# Reading a nanobody interface with a Desulfobacter dehydratase

The starting design is a 113-residue nanobody that sits against a Desulfobacter 3-hydroxymyristoyl/3-hydroxydecanoyl-(acyl carrier protein) dehydratase, using CDR2, part of CDR1 and several framework residues. Every statement about binding here comes from scoring the interfaces of predicted structures, so neither structures nor outcomes are measured.

Target sequence: MTPSVEMADRSGPGYEVSKISMTEASIITARTIFAPESPWFDGHFPDNPIVPGIAQMSMIFDLMQRTMGPGVKLEGFKRVRFKQLIRPNTPISVLIKPAKKTPNRFEYQLTADQKVVCTGFIDIRIGQTVRPPEQGNRM

Starting nanobody: QVQLQESGGGLVQAGGSLRLSCAASGNTSSIKYMGWYRQAPGKEREFVAAIAGYVLTDYADSVKGRFTISRDNAKNTVYLQMNSLKPEDTAVYYCASDQSDYWGQGTQVTVSS

Structure prediction before any mutation:
Amino acid sequence: MTPSVEMADRSGPGYEVSKISMTEASIITARTIFAPESPWFDGHFPDNPIVPGIAQMSMIFDLMQRTMGPGVKLEGFKRVRFKQLIRPNTPISVLIKPAKKTPNRFEYQLTADQKVVCTGFIDIRIGQTVRPPEQGNRM
Amino acid sequence: QVQLQESGGGLVQAGGSLRLSCAASGNTSSIKYMGWYRQAPGKEREFVAAIAGYVLTDYADSVKGRFTISRDNAKNTVYLQMNSLKPEDTAVYYCASDQSDYWGQGTQVTVSS
């Protein structure tokens, strides 16, 4: 069997997503994993690959877009804490839920190896450019 | 395919209130967000309000604090509560969703001074 030649996939998110769901309370759960060949590990670090903080934040926003639609826009992150390093092939459990006091803010938590590895808040909005395509004639 | 039906428009005095409804039918479980747009005569259609993920809301600056969007998932219906109405709010109001390809007929709101 010939080993496959892998090229960096610049068009993908650099991780796999499974078991993504959202409740009517807008509680989002997912399982994710960064494979060792992910381009997120380029330069992070020689002989010691870890999932960069920016990759974790990018993943949270991607999950918001997957569950709430591609029109969702990022306003920013708040109080991001990176508590533990995440290595390749480590299953990650993601929890995202509405913050109680601030509209359009969600708090999130990543768990790996039964430990909380990252927490934070993400602020998002619905883009004002969302509209149905105009058919040449309506009705 | 999702079909949307707007209702609740009418004639109201400035300072009054109206509540618009948008009932969705068809494959409603695939809807990720719904919203309201409006179009006054001779103007481009403009965004008013939207709701996604049941609790995420957004509003045009001109209606913030006066309009409230909400969603009743059991009825597959989105509402726009419009308070403190102004003549400038006069328009045809259209419901939209990420799963609908067409604008409907809309519902007329007319605010007299």

Residues are numbered sequentially along each chain, without an antibody numbering scheme. In CDR2, A50, A52, L56 and D58 gather around target I126, while Y54 lies against target M22, T23 and E24. In CDR1, K32 meets the end of a target helix near M68. Framework residues Y37, F47 and W103 touch the target's C-terminal loop.

## Round 1: Y59S

Binder Y59, in CDR2, hydrogen-bonds to target Q128 through its backbone. With serine, predicted binding is weaker. The variant cannot be placed reliably on the target. Serine could make the same backbone bond, so the ring may help by supporting the nanobody's local structure.

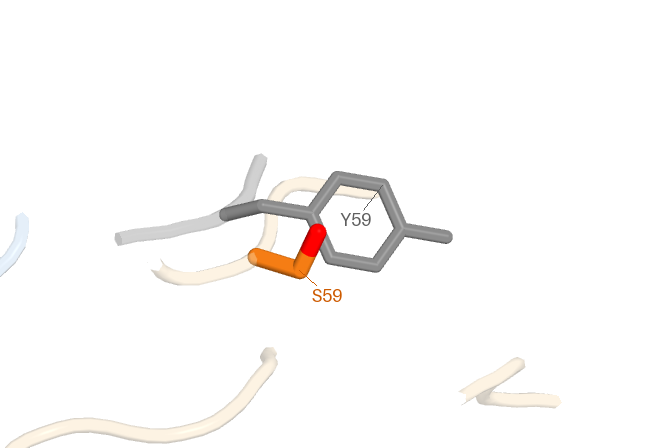
Y59S, with the old side chain gray and the new one orange; target residues, blue in the close-ups, are too distant to appear here. Only one of the repeated predictions is pictured each time, with dashes for its possible hydrogen bonds; the text counts only contacts that most of the models share.

## Round 2: Y54G + D58T

Binder Y54 rests on target M22, T23 and E24, and binder D58 on target I126. Predicted affinity is about the same, and the parent sequence stays. G54 only grazes target S26, while T58 keeps the I126 contact and hydrogen-bonds to its backbone. Either both changes are tolerated, or a gain offsets a loss.

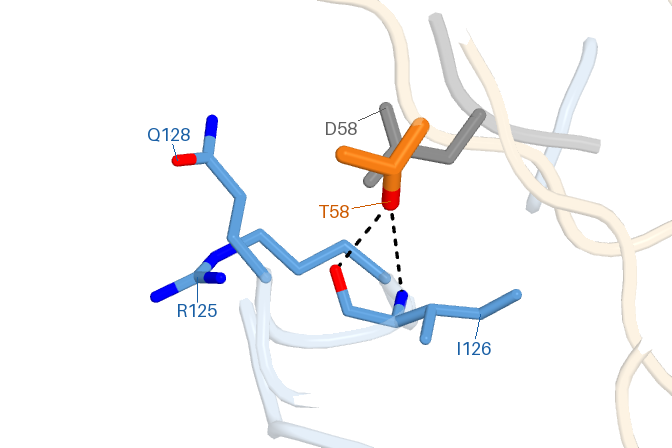
D58T beside target R125, I126 and Q128.

## Round 3: L56I + Y102H

Binder L56 nestles among target M68, N104, I124 and I126, whereas Y102, in CDR3, just brushes target P132. The pair is predicted to destabilize the complex. No dependable pose emerges. Isoleucine branches closer to the backbone and may fit the patch poorly, though Y102H could contribute.

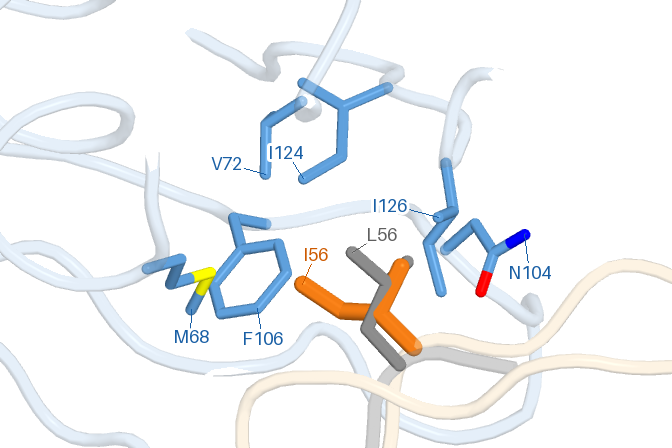
L56I among target M68, N104, I124 and I126.

## Round 4: Y33D

Binder Y33, in CDR1, leans on target V130. The predicted effect of aspartate is negative. Its contacts are uncertain, but a short carboxylate would probably shed water beside a nonpolar surface without gaining a partner in return.

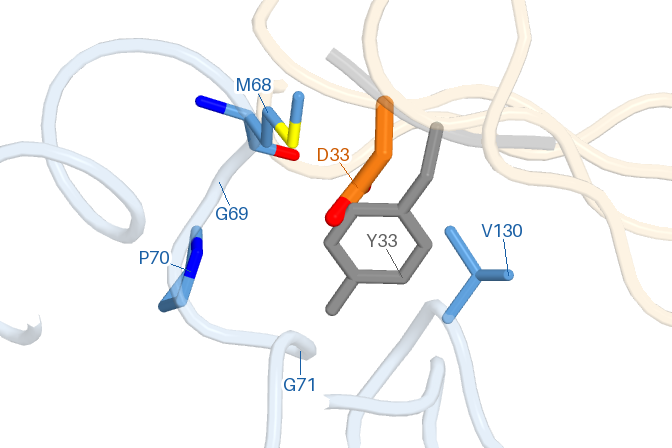
Y33D near target M68, G71 and V130.

## Round 5: D58P

Proline replaces binder D58, which lies against target I126. Predicted affinity is lower, and the binding position is unresolved. Proline removes a backbone NH and restricts the chain's angles, which may distort this end of CDR2.

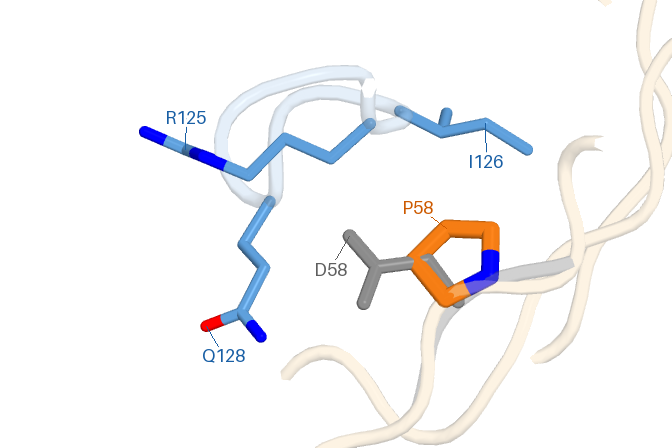
D58P laid onto the parent's pose, beside target R125, I126 and Q128.

## Round 6: L56M + Y59K

Binder L56 occupies the patch around target I124 and I126, and the backbone of binder Y59 bonds to target Q128. Together the changes are expected to hurt. The model offers no trustworthy arrangement. Methionine's flexibility could be costly, as could losing the tyrosine, which was already unfavorable in round 1.

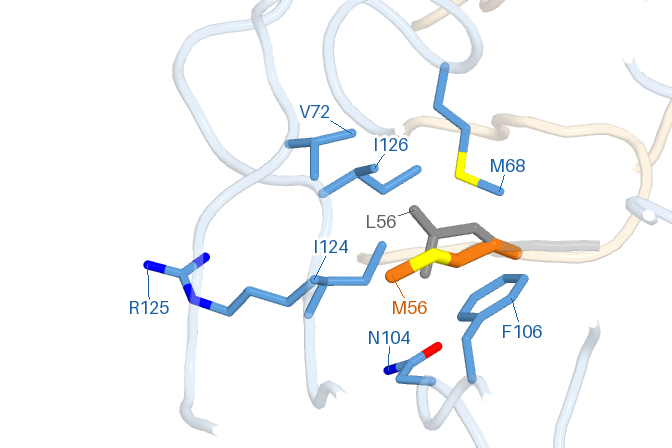
L56M among target M68, V72, I124 and I126.

## Round 7: D58Y

Binder D58 trades its small acidic side chain, resting on target I126, for an aromatic one. Predicted binding weakens. With no reliable pose, the cause is an inference: the ring may crowd the site, and it removes a negative charge near target R125.

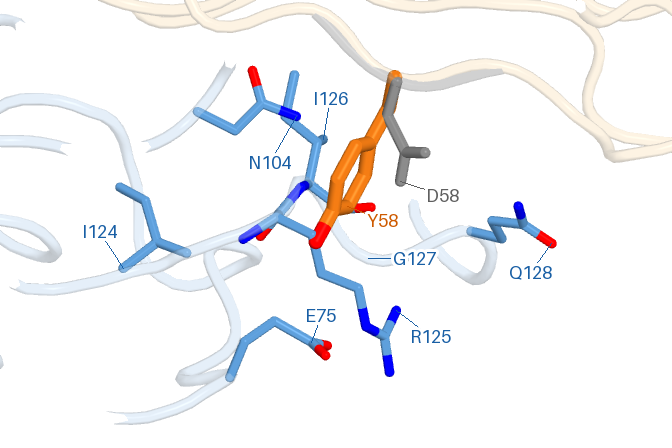
D58Y laid onto the parent's pose, near target R125, I126 and Q128.

## Round 8: G53S + D58W

Binder G53 makes a backbone hydrogen bond to target S26, while binder D58 touches target I126. The predicted effect is negative, and the placement is doubtful. Tryptophan may be too bulky, or serine may disfavor a turn that glycine allows; this round cannot separate the two.

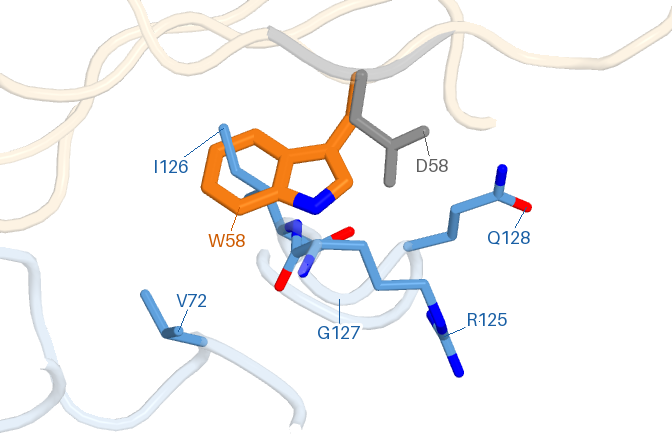
D58W laid onto the parent's pose, near target V72, R125 and I126.

## Round 9: D58S

Serine shortens binder D58 where it meets target I126. This change is predicted to destabilize the complex. No clear pose results, but excess bulk cannot be the explanation. Serine gives up both charge and contact surface, whereas threonine's extra methyl group may have preserved enough packing in round 2.

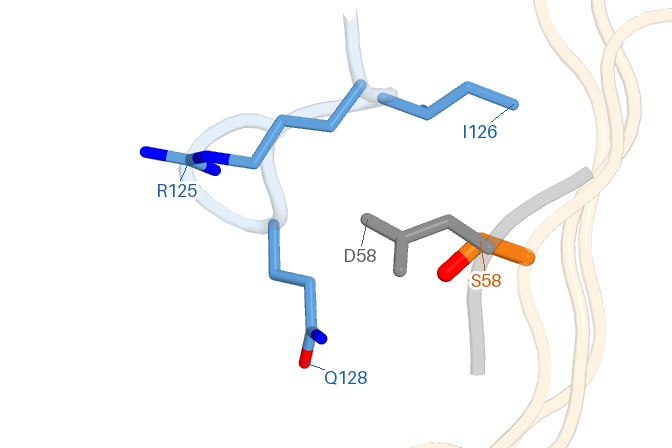
D58S beside target R125, I126 and Q128.

## Round 10: A52Q + L56Q

Binder A52 and L56 both press on target I126, with L56 also reaching target M68, N104 and I124. Two glutamines give lower predicted affinity. Their contacts cannot be assigned, though polar amides plausibly suit this largely hydrophobic surface poorly.

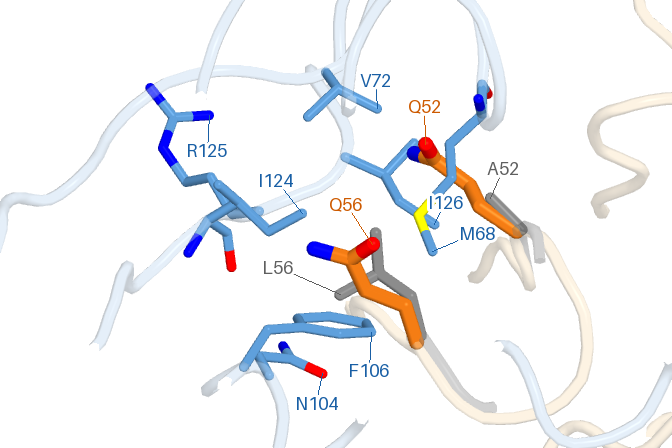
A52Q + L56Q laid onto the parent's pose, among target M68, I124 and I126.

## Round 11: K32W

Binder K32 hydrogen-bonds to the backbone of target R66 and lies along M68 and G69. Tryptophan is expected to hurt. The nanobody finds no convincing position. Lysine's amine suits the exposed carbonyls at a helix end, a role that a rigid indole may struggle to fill.

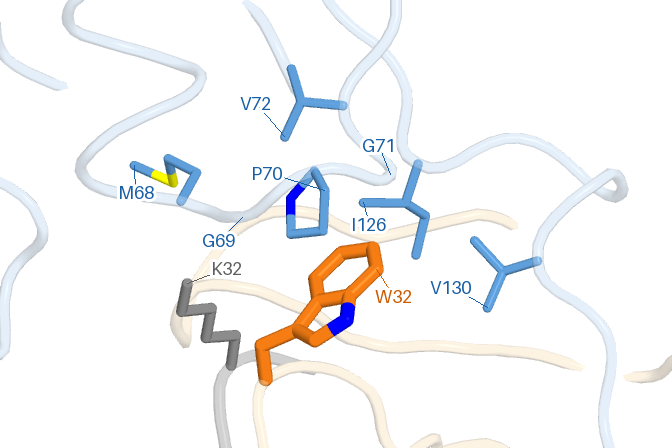
K32W near target M68, G69 and P70.

## Round 12: A52V + D101I

Binder A52 contacts target I126, while D101, in CDR3, skims target P132 and P133. Predicted binding is weaker, with the docking left uncertain. Valine may overfill a snug space, or isoleucine may put an unhelpful hydrophobic group on CDR3.

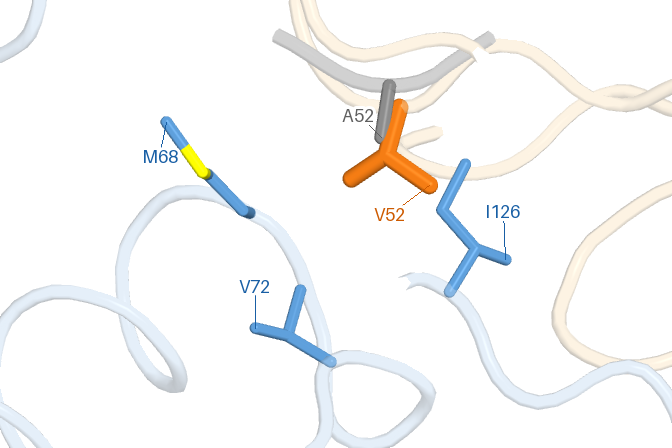
A52V beside target M68, V72 and I126.

## Round 13: D58E

Binder D58, against target I126, gains one methylene and keeps its charge. Predicted affinity is higher, and D58E enters the parent sequence. E58 forms a salt bridge with target R125, hydrogen-bonds to Q128, and lies against both I126 and Q128. The extra length probably brings the carboxylate within reach of partners that aspartate misses.

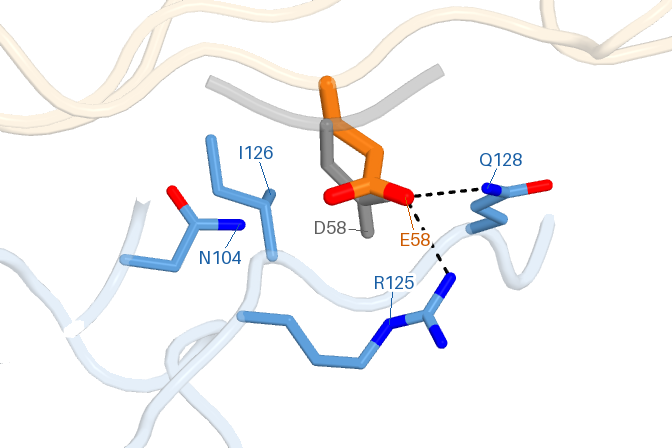
D58E with target N104, R125, I126 and Q128.

## Round 14: Y54F

Binder Y54, lying over target M22, T23 and E24, loses its hydroxyl. The predicted effect is neutral, so the change is not kept. F54 covers the same residues and makes a backbone hydrogen bond to target S26, suggesting that the tyrosine hydroxyl adds little.

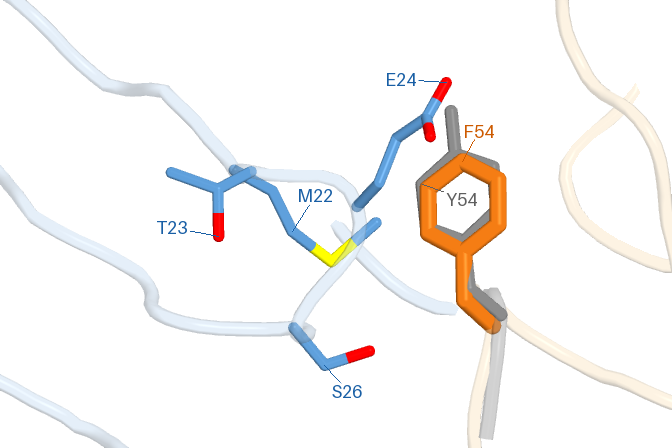
Y54F beside target M22, T23, E24 and S26.

## Round 15: Y33I

In the model of the current parent sequence, binder Y33 touches target I126. Isoleucine is predicted to stabilize the complex and is carried forward with D58E. I33 contacts target G71 as well as I126, and binder V55 picks up target P98. Given the result with aspartate, this site seems to prefer a compact hydrophobic side chain.

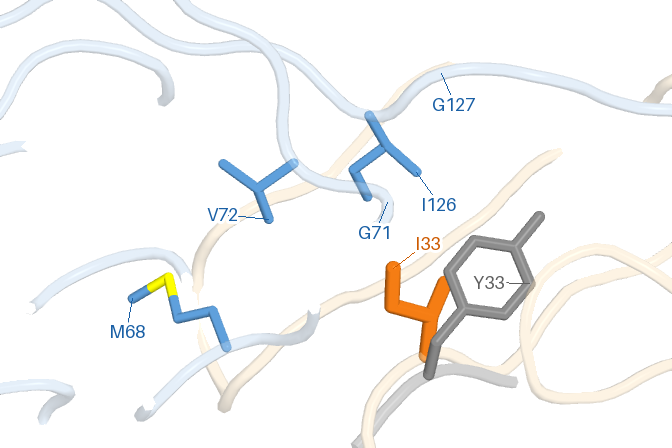
Y33I among target M68, G71, V72 and I126.

## Round 16: L56R

Arginine replaces binder L56 amid target M68, N104, I124 and I126. Predicted binding is far weaker, and the parent sequence keeps leucine. No credible pose remains, probably because a long, charged side chain is costly to bury in this mostly nonpolar patch. Unlike the earlier pairs, this change isolates position 56.

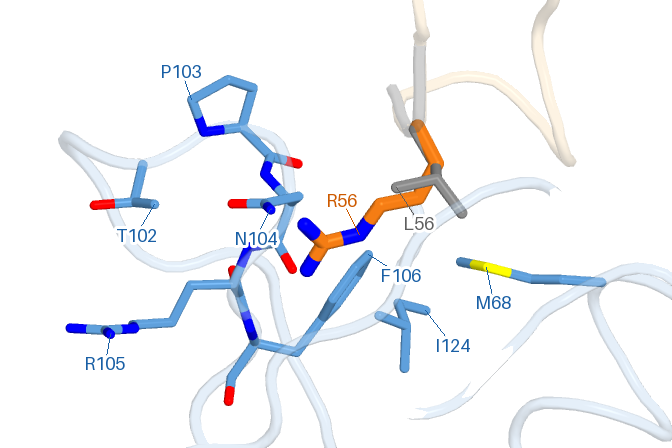
L56R laid onto the parent's pose, near target M68, N104, F106 and I124.

## Round 17: Y54S + D98N

Binder Y54 now rests on target T23 and E24 and bonds through its backbone to target S26; D98, in CDR3, has no consistent partner. The predicted effect is positive, and both changes join the parent sequence. S54 keeps the backbone bond and adds hydrogen bonds to target S26 and the backbone of E24. N98 only brushes target R131. A small hydroxyl side chain may suit this polar edge, but removing the charge at binder position 98 could also matter, so neither change earns sole credit.

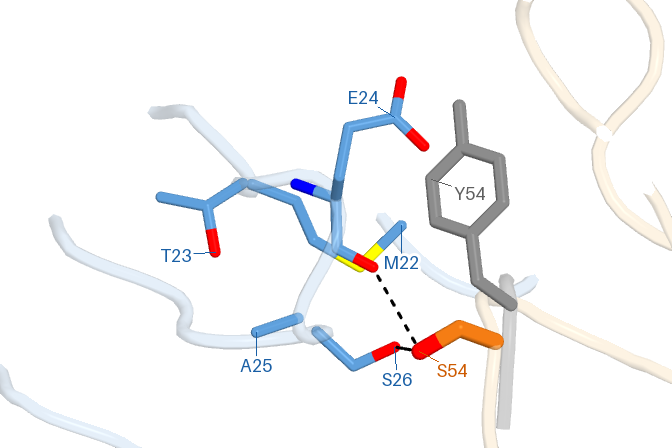
Y54S beside target T23, E24, A25 and S26.

## Round 18: I51Y

Binder I51, in CDR2, makes only glancing contact with target I126. Predicted affinity is lower with tyrosine, and the change is dropped. Y51 is equally peripheral, so its own contacts do not explain the result. Neighboring binder A52 loses target M68, which may reflect a shift in the loop.

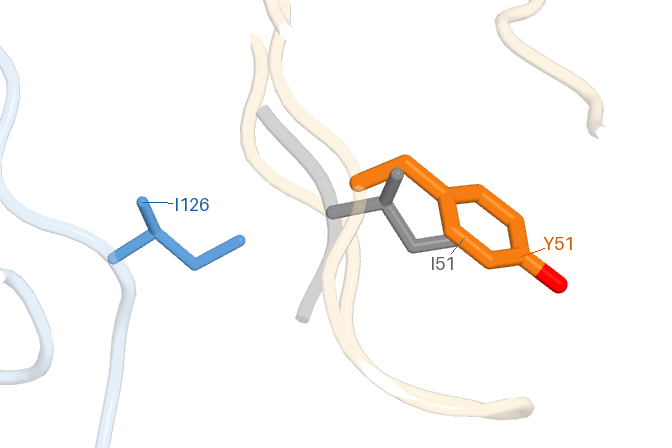
I51Y near target I126.

## What this target wants from a binder

The best design is Y33I + Y54S + D58E + D98N. Its predicted binding is far stronger than that of the starting design, although the modelled interface is only moderately confident.

Final nanobody: QVQLQESGGGLVQAGGSLRLSCAASGNTSSIKIMGWYRQAPGKEREFVAAIAGSVLTEYADSVKGRFTISRDNAKNTVYLQMNSLKPEDTAVYYCASNQSDYWGQGTQVTVSS

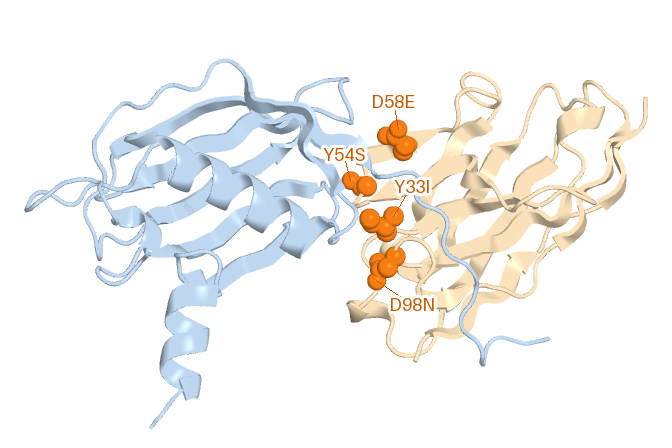
The final complex, with the target pale blue, the binder pale orange and side chains that differ from the start as orange spheres.

The predictions favor a hydrophobic center around target I126, built from binder I33, A50, A52 and L56. Compact nonpolar side chains suit it, particularly isoleucine at 33 and leucine at 56. Nearby, binder K32 covers target M68 and G69.

Around that center, they favor polar groups with the proper reach. Glutamate at binder position 58 engages target R125 and Q128. Serine at 54, tested only alongside D98N, bonds to target E24 and S26, although this position appears tolerant. In the final model CDR3 also participates, with binder Q99 bonding to the backbone of target G127 and binder D101 pairing with target R131.

On the binder, the predictions argue against arginine at 56 above all, and also against aspartate at 33, tryptophan at 32, and proline, serine or large aromatics at 58. They also favor keeping I51 and Y59, whose side chains may support the interface despite doing little directly against the target.